A single methionine gives this site much of its character. It sits on a strand of the target, and in the starting model four binder side chains gather around it, some touching its greasy side chain and others hydrogen-bonding to its backbone. The target is a ferrous iron transporter FeoA-like domain-containing protein from Bacillaceae; FeoA proteins are small partners in bacterial ferrous iron uptake. The binder is a minibinder of 94 residues.

Target sequence: MTLTELKEGESAYITTLEGVQQLVKKRLLHIGLDEGSYVTLHRILPIGGPCLLECSGQMIGIRRKDARKIKVKKI

Starting binder sequence: SKRMRKRVANKGKRVARRLLRAYGVDLKDVSHNLQVFEESLDDLVEMGVEDRDAFVGDVAQWFDGLLTALVFNGNITKKQAKEMLAEFKKAVAN

This is the structural model for those sequences.
């Protein structure tokens, strides 16, 4: 399933970032978001807005286009 | 029009940066979330509504999302976020 298919408040592990453009993937890795990361979807902003994720005590935004390409496994 | 949406989005980016600096935020400390906000506004220009007031409202909602993340991360307080959102709405609506 993709990151955008989680409901607000649900947690999952990131299984793959392969669909994400390499520049975006590098930026995510730099801030500590990688395959195997445990994330909680805090909010999906309306009208195609970014997703807000909690990861390791930090809230990070992900552009909707990129979030659609991130695969996750729900616990 | 797309020209109108681009003008509003560019103003939103300028106002967002101005307000964060005015509240003492070093933009390097919030660079990822700020960049996501600005890139998402470019998407909204392409897909956004034609009504200007509705489009300004959508921009403000996404700025509120940015402020939510910054409050969670400890960059600003909830009180500061509320004040910045109000000032953002005023500045971008004009």
């Amino acid at each position: 399933m993709t990151l955008t298919e989680l409901k607000e408040g649900e947690s999952a592990y990131i299984t793959t970032l392969e669909g994400v453009q390499q520049l975006v993937k590098k930026r995510l890795l730099h801030i500590g978001l990688d395959e195997g990361s445990y994330v909680t979807l805090h909010r999906i902003l309306p009208i195609g807005g970014p997703c807000l994720l909690e990861c390791s005590g930090q809230m990070i935004g992900i552009r909707r286009k990129d979030a659609r390409k991130i695969k996750v496994k729900k616990i | 029009s797309k020209r109108m949406r681009k003008r509003v989005a560019n103003k939103g980016k300028r106002v967002a940066r101005r307000l964060l600096r005015a509240y003492g935020v070093d933009l390097k400390d919030v660079s990822h979330n700020l960049q996501v906000f600005e890139e998402s506004l470019d998407d909204l220009v392409e897909m956004g509504v034609e009504d200007r007031d509705a489009f300004v409202g959508d921009v403000a909602q996404w700025f509120d999302g940015l402020l939510t993340a910054l409050v969670f991360n400890g960059n600003i307080t909830k009180k500061q976020a509320k004040e910045m959102l109000a000032e953002f709405k005023k500045a971008v609506a004009n």

The methionine is the target's M59. Binder residues A69 and F72 pack against it, N33 bonds to its backbone, and N73 does both. These residues come from helices 2 and 3 of the binder, which supply the whole interface. Elsewhere, helix 2 meets two target arginines, R27 and R63, through Q35, E39 and D43, while W62 on helix 3 covers the target's G48, G49 and P50. Nothing here has been tested at the bench: the structures and the effects on binding all come from a model.

Each variant below carries one mutation and is compared with the working design, the best binder found up to that point.

## Variant 1: K28A

The K28A variant is likely to bind the target about as well as the working design, which stays as it is. K28 is on helix 2 and has no steady contact with the target. The mutation trims a long, charged side chain to a small, neutral one, and A28 makes no steady contact either. With nothing at the interface gained or lost here, an unchanged prediction is unsurprising.

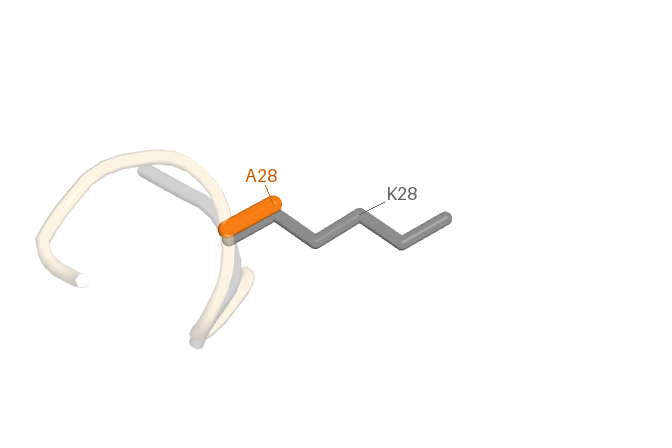
K28A, with the old side chain in gray and the new one in orange; no target residue, which would be blue, is close enough to be drawn. These views use one predicted model apiece and draw its polar contacts as dashes; only those that persist from model to model count as bonds in the text.

## Variant 2: A69L

Predicted binding with A69L worsens, so the mutation is dropped. A69 is on helix 3, where its small side chain packs against the target's M59. L69 still packs there, but the surroundings change: M47 and W62 lose their contacts with G48, and W62 loses its hydrogen bond to the backbone of P46. F37 picks up L45, P50 and L52 without making up the difference. Leucine is probably too large for a spot that alanine fills comfortably.

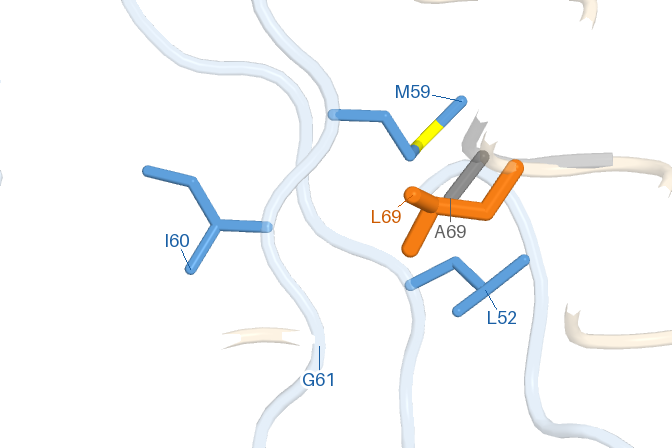
A69L beside the target's L52, M59, I60 and G61.

## Variant 3: S40N

S40N in the binder is expected to lower affinity for the target, and the working design keeps its serine. S40 is on helix 2, packed against the target's P50. N40 packs on the same proline, yet neighboring V36 loses its own contact with it. Both side chains are polar, so size is the likelier problem: asparagine is the bulkier of the two.

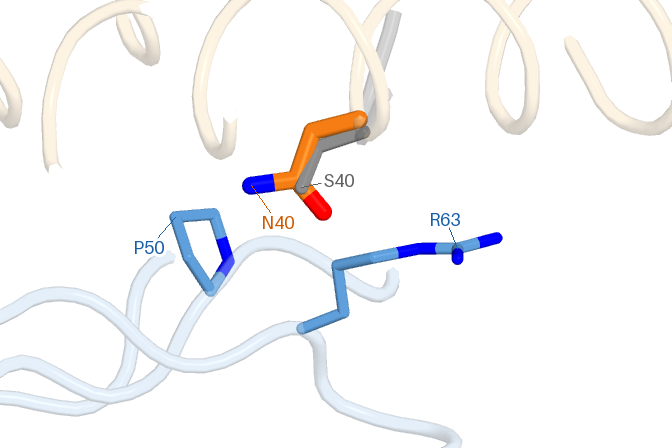
S40N beside the target's P50 and R63.

## Variant 4: D43T

If D43T is introduced into the binder, binding to the target is predicted to stay about the same. The mutation is not carried forward. D43, on helix 2, forms a salt bridge with the target's R63. Threonine has no charge and makes no steady contact, and M47 also loses G48. However, the binder's E39 now forms a salt bridge with R63, which may compensate for the missing aspartate.

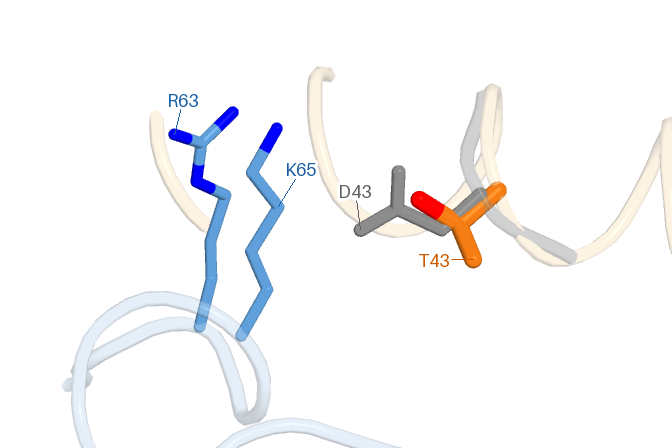
D43T beside the target's R63 and K65.

## Variant 5: D43N

Relative to the working design, D43N is predicted to make the interaction with the target neither stronger nor weaker, and D43 stays. Asparagine is close to aspartate in size but lacks its charge, so this is a cleaner test of the charge itself. The salt bridge from position 43 to the target's R63 disappears, M47 again loses G48, and E39 again pairs with R63. The same compensation seems plausible here.

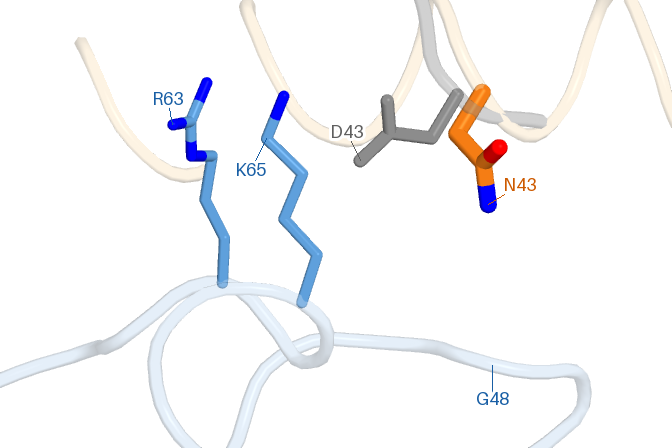
D43N beside the target's G48, R63 and K65.

## Variant 6: E39K

The E39K variant shows unchanged predicted binding, and the working design keeps E39. This helix 2 glutamate forms a salt bridge with the target's R27 and packs on R63. Lysine reverses the charge, so the salt bridge is lost, although K39 still packs on R63. Placing a positive charge near two arginines would ordinarily look costly, and the contacts do not explain why the prediction holds steady.

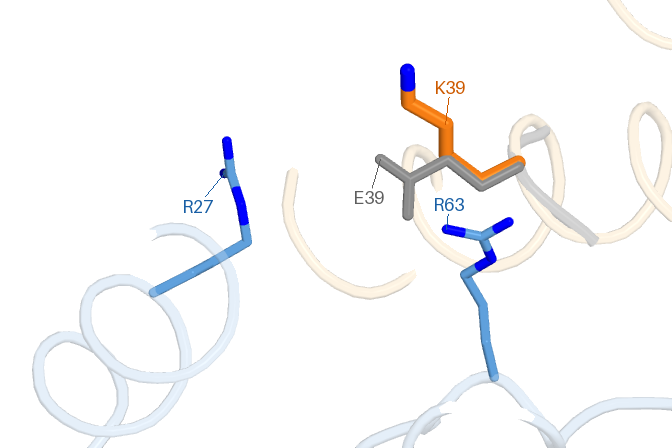
E39K beside the target's R27 and R63.

## Variant 7: S40I

The S40I variant is likely to bind the target far less avidly than the working design, and it is set aside. In place of the small S40 on P50, I40 packs on both P50 and R63. F37 gains L52, and E39 gains a salt bridge with R63. Against that, V36 loses P50, M47 loses G48, and W62 loses its hydrogen bond to the backbone of P46. As with asparagine at this position, the larger side chain probably crowds the surface, and its extra contacts do not rescue it.

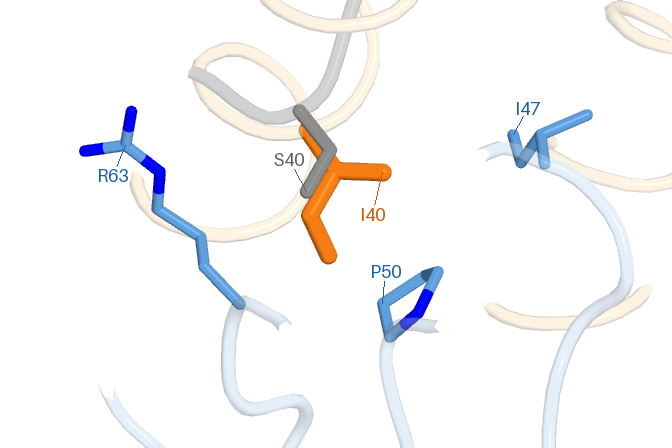
S40I beside the target's I47, P50 and R63.

## Variant 8: Q35L

Binding with Q35L improves in the model's prediction, and the mutation is carried forward: the working design now has L35. Q35 is on helix 2, where it packs on the target's R27 and hydrogen-bonds to it. Leucine cannot make that hydrogen bond, but it still packs on R27. Arginine carries a positive charge at the end of a long hydrocarbon stretch, so a greasy partner can suit it; here that packing appears to be worth more than the lost polar contact.

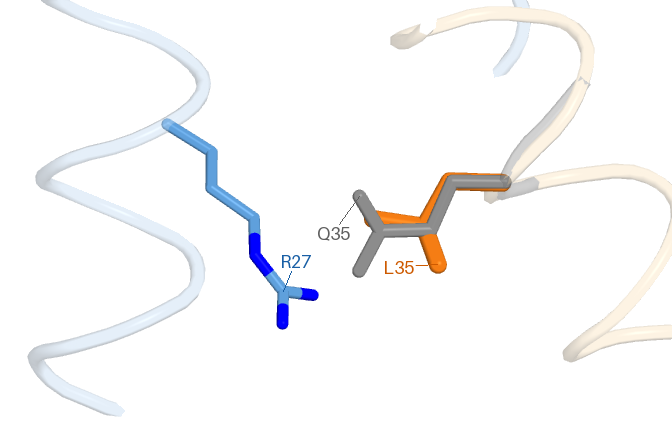
Q35L beside the target's R27.

## Variant 9: E39P

E39P in the binder is expected to lower affinity for the target sharply, so E39 remains. The salt bridge to R27 goes, and P39 makes only slight contact with R63. The disturbance spreads: D43 loses a salt bridge with K65, M47 loses G48, and W62 loses its hydrogen bond to the backbone of P46, while V36 gains R63 and F37 gains L45 and P50. Proline fits poorly within a helix, so the damage probably comes from disrupting helix 2 itself, not just from losing a charge.

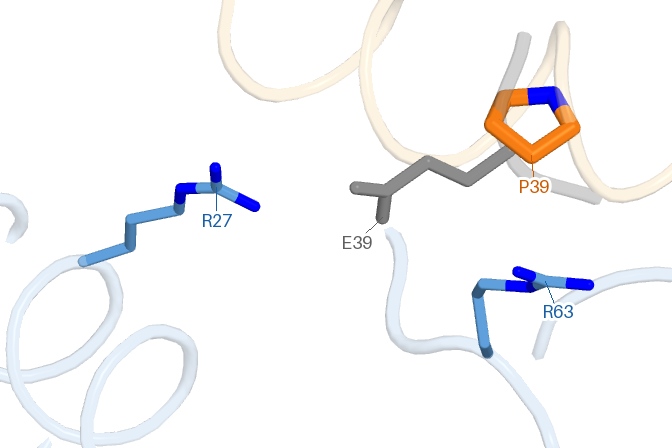
E39P beside the target's R27 and R63.

## Variant 10: L44M

If L44M is introduced into the binder, binding to the target is predicted to stay about the same, and L44 is kept. On helix 2, L44 makes only marginal contact with the target's I47, whereas M44 packs on G48 and G49. F37 also gains L45, P50 and L52. In exchange, V36 loses P50, D43 loses K65, and W62 loses its bond to the backbone of P46. Both side chains are hydrophobic and similar in size, which may be why the swap is tolerated.

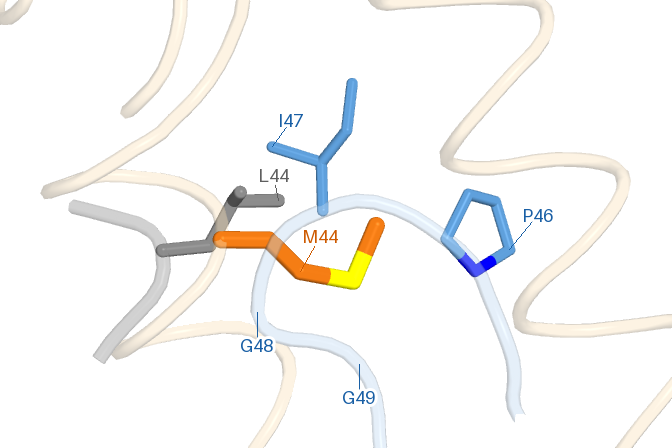
L44M beside the target's P46, I47, G48 and G49.

## Variant 11: L35S

Relative to the working design, L35S is predicted to make the interaction with the target weaker, and L35 stays. The mutation revisits the position that changed in variant 8. L35 packs on the target's R27; S35 makes no steady contact at all. H32 gains I60, but M47 loses G48. Serine is probably too short and too polar to replace leucine's cover over the arginine.

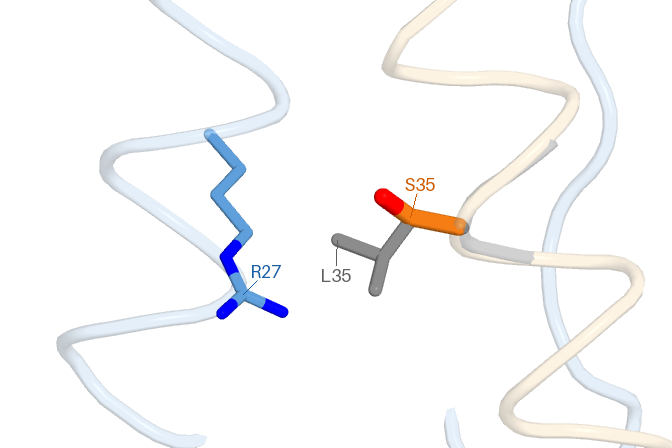
L35S beside the target's R27.

## Variant 12: Q61Y

The Q61Y variant shows unchanged predicted binding, and Q61 is retained. This residue is on helix 3 and packs on the target's P46. Tyrosine is larger and aromatic, yet it packs on the same proline and no other contact changes. The position seems to accept either side chain, with no predicted reward for the added ring.

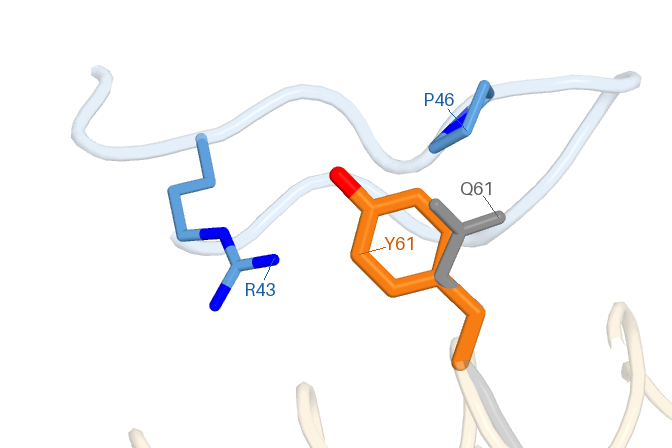
Q61Y beside the target's R43 and P46.

## Variant 13: E39W

The E39W variant is likely to bind the target less avidly than the working design, so the glutamate stays again. W39 packs on R63 but cannot form the salt bridge that E39 makes with R27. That loss alone is a weak explanation, because E39K gives it up at no predicted cost. Tryptophan's bulk may be what hurts, though the contacts do not settle the matter.

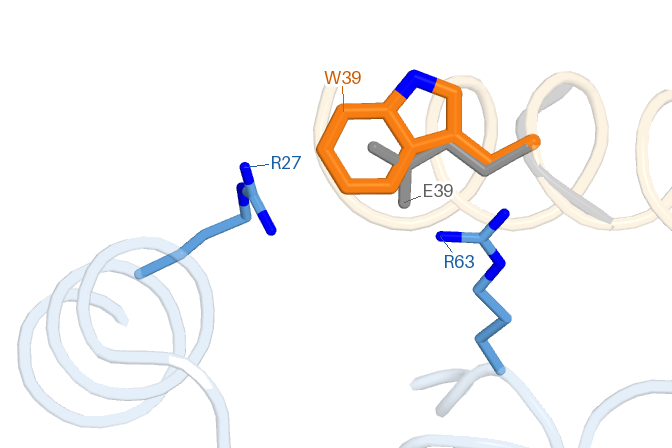
E39W beside the target's R27 and R63.

## Variant 14: V36L

Predicted binding with V36L worsens, and V36 is kept. The valine, on helix 2, packs on the target's P50, G61 and I62. L36 keeps all three and adds R63, while H32 gains I60. Elsewhere, L35 loses R27, D43 loses K65, and Q61 loses P46. Leucine is only slightly larger than valine, but the extra size seems to be enough to unsettle its neighbors.

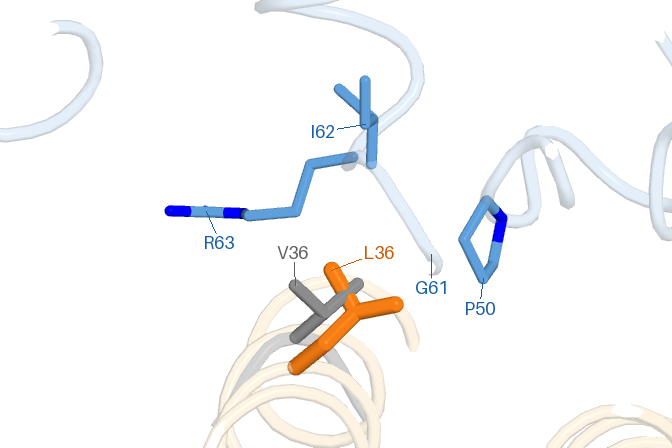
V36L beside the target's P50, G61, I62 and R63.

## Variant 15: D43K

D43K in the binder is expected to lower affinity for the target, and D43 remains. In the working design, D43 forms salt bridges with the target's R63 and K65. K43 loses both and puts a positive charge close to another, R68. E39 takes up R63 and L44 packs on I47, but M47 loses G48. Neutral side chains are tolerated here, so the likely fault is repulsion between like charges.

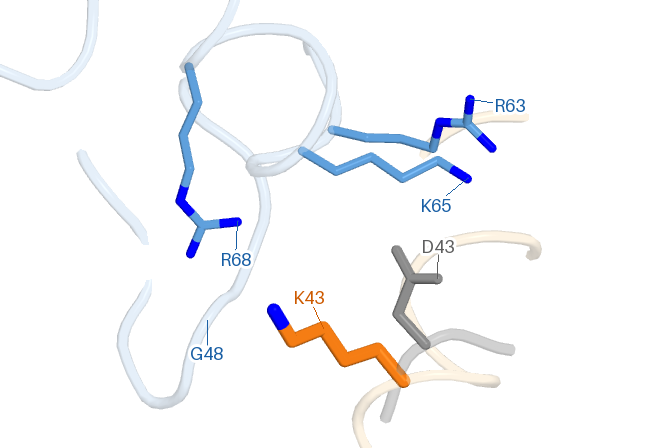
D43K beside the target's G48, R63, K65 and R68.

## Variant 16: L44S

If L44S is introduced into the binder, binding to the target is predicted to weaken, so L44 stays. The leucine's slight contact with I47 disappears, and S44 makes no steady contact of its own. M47 and W62 both lose G48, and W62 also loses P50. Methionine is tolerated here while serine is not, which suggests that the position needs a sizable hydrophobic side chain.

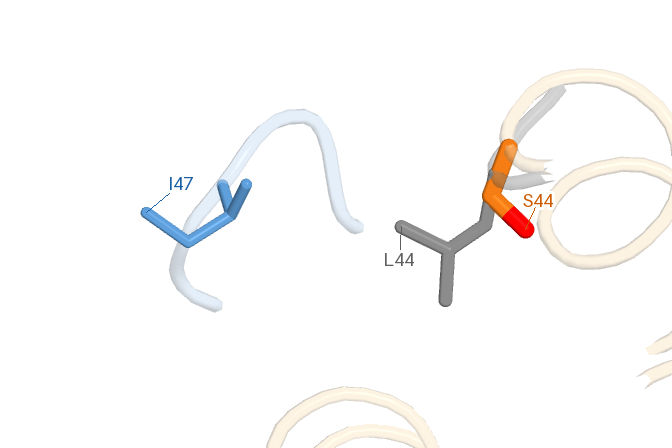
L44S beside the target's I47.

## Variant 17: W62I

Relative to the working design, W62I is predicted to make the interaction with the target neither stronger nor weaker, and W62 is kept. The tryptophan, on helix 3, packs on G48, G49 and P50 and hydrogen-bonds to the backbone of P46. I62 packs only on G49, and M47 loses G48. So much contact vanishes that a penalty would seem natural; the contacts do not explain why none is predicted.

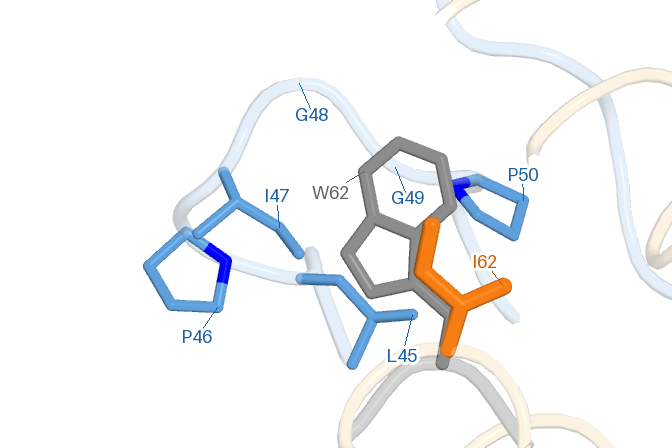
W62I beside the target's L45, P46, I47, G48, G49 and P50.

## Variant 18: F72L

The F72L variant shows much poorer predicted binding, and F72 stays. This helix 3 phenylalanine packs on the target's E54, Q58 and M59. L72 keeps M59 and reaches H42, but loses the other two. D43 also loses K65, M47 loses G48, and Q61 loses P46, despite new contacts from H32 and F37. Leucine is hydrophobic too, so what is missing is probably the breadth of the aromatic ring.

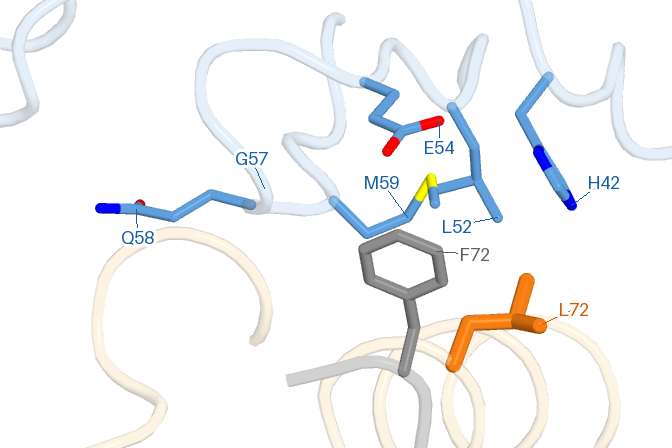
F72L beside the target's H42, L52, E54, G57, Q58 and M59.

## Variant 19: W62Y

The W62Y variant is likely to bind the target more avidly than the working design, and the mutation is carried forward. Y62 packs on L45, P46, G49 and P50, giving up the tryptophan's contact with G48. Its side chain hydrogen-bonds to the backbone of P46, I47 and G49, where W62 reaches only that of P46. L44 also packs on I47. Tyrosine combines an aromatic ring with a polar hydroxyl, a pairing that probably suits a surface offering both proline and open backbone.

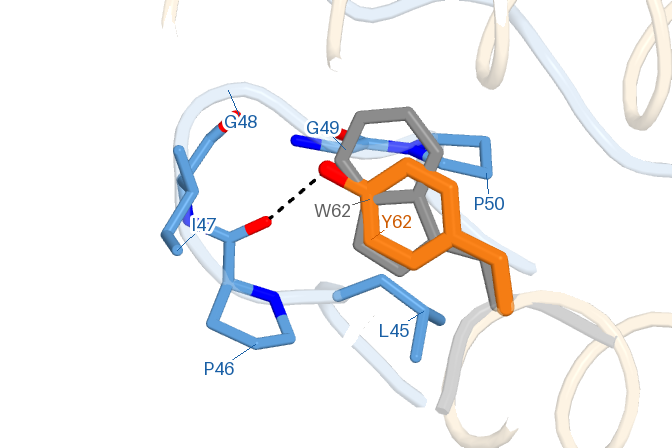
W62Y beside the target's L45, P46, I47, G48, G49 and P50.

## The final design

The best design overall is the starting binder with two mutations, Q35L and W62Y. It is predicted to bind better than the start.

Final binder sequence: SKRMRKRVANKGKRVARRLLRAYGVDLKDVSHNLLVFEESLDDLVEMGVEDRDAFVGDVAQYFDGLLTALVFNGNITKKQAKEMLAEFKKAVAN

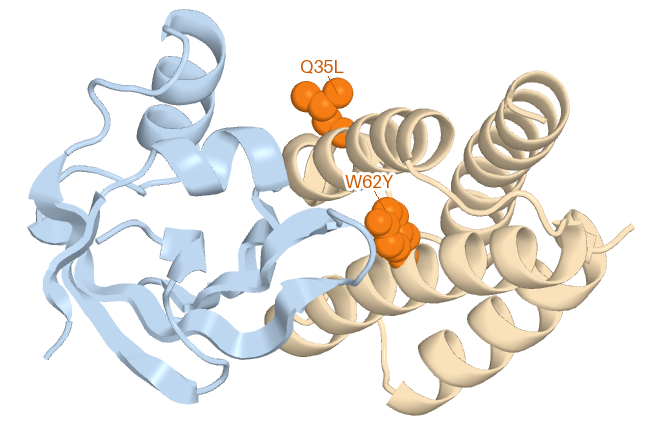
The whole final complex, with the target in pale blue, the binder in pale orange, and the side chains that differ from the start as orange spheres.

## What this target wants from a binder

The predictions favor a binder that matches each patch of this surface with its own kind of side chain. Over the target's R27, position 35 does best with a greasy leucine; glutamine is predicted to be weaker, and so is serine. Around M59, position 72 wants a full aromatic ring, while position 69 wants something as small as alanine. N33 and N73 hydrogen-bond to the backbone of M59 in the final model, but neither was varied, so their importance is untested.

Along the stretch from P46 to P50, position 62 favors tyrosine, which offers a ring and hydrogen bonding together. Isoleucine matches tryptophan there, so bulk alone is not the key. Position 44 should stay hydrophobic and reasonably large. Close by, positions 40 and 36 reward restraint: serine and valine are predicted to beat every larger side chain tried.

Near the target's R63, K65 and R68, position 43 can be acidic or neutral but should not be positive. Position 39 is harder to read. Glutamate and lysine come out alike, tryptophan is worse, and proline, a poor fit within a helix, is worst of all.

The broader lesson is that more contact does not guarantee better predicted binding. S40I and V36L both touch more of the target at the mutated position and still fall behind, whereas Q35L gives up a hydrogen bond and moves ahead. The predictions favor side chains that fit their patch without disturbing their neighbors.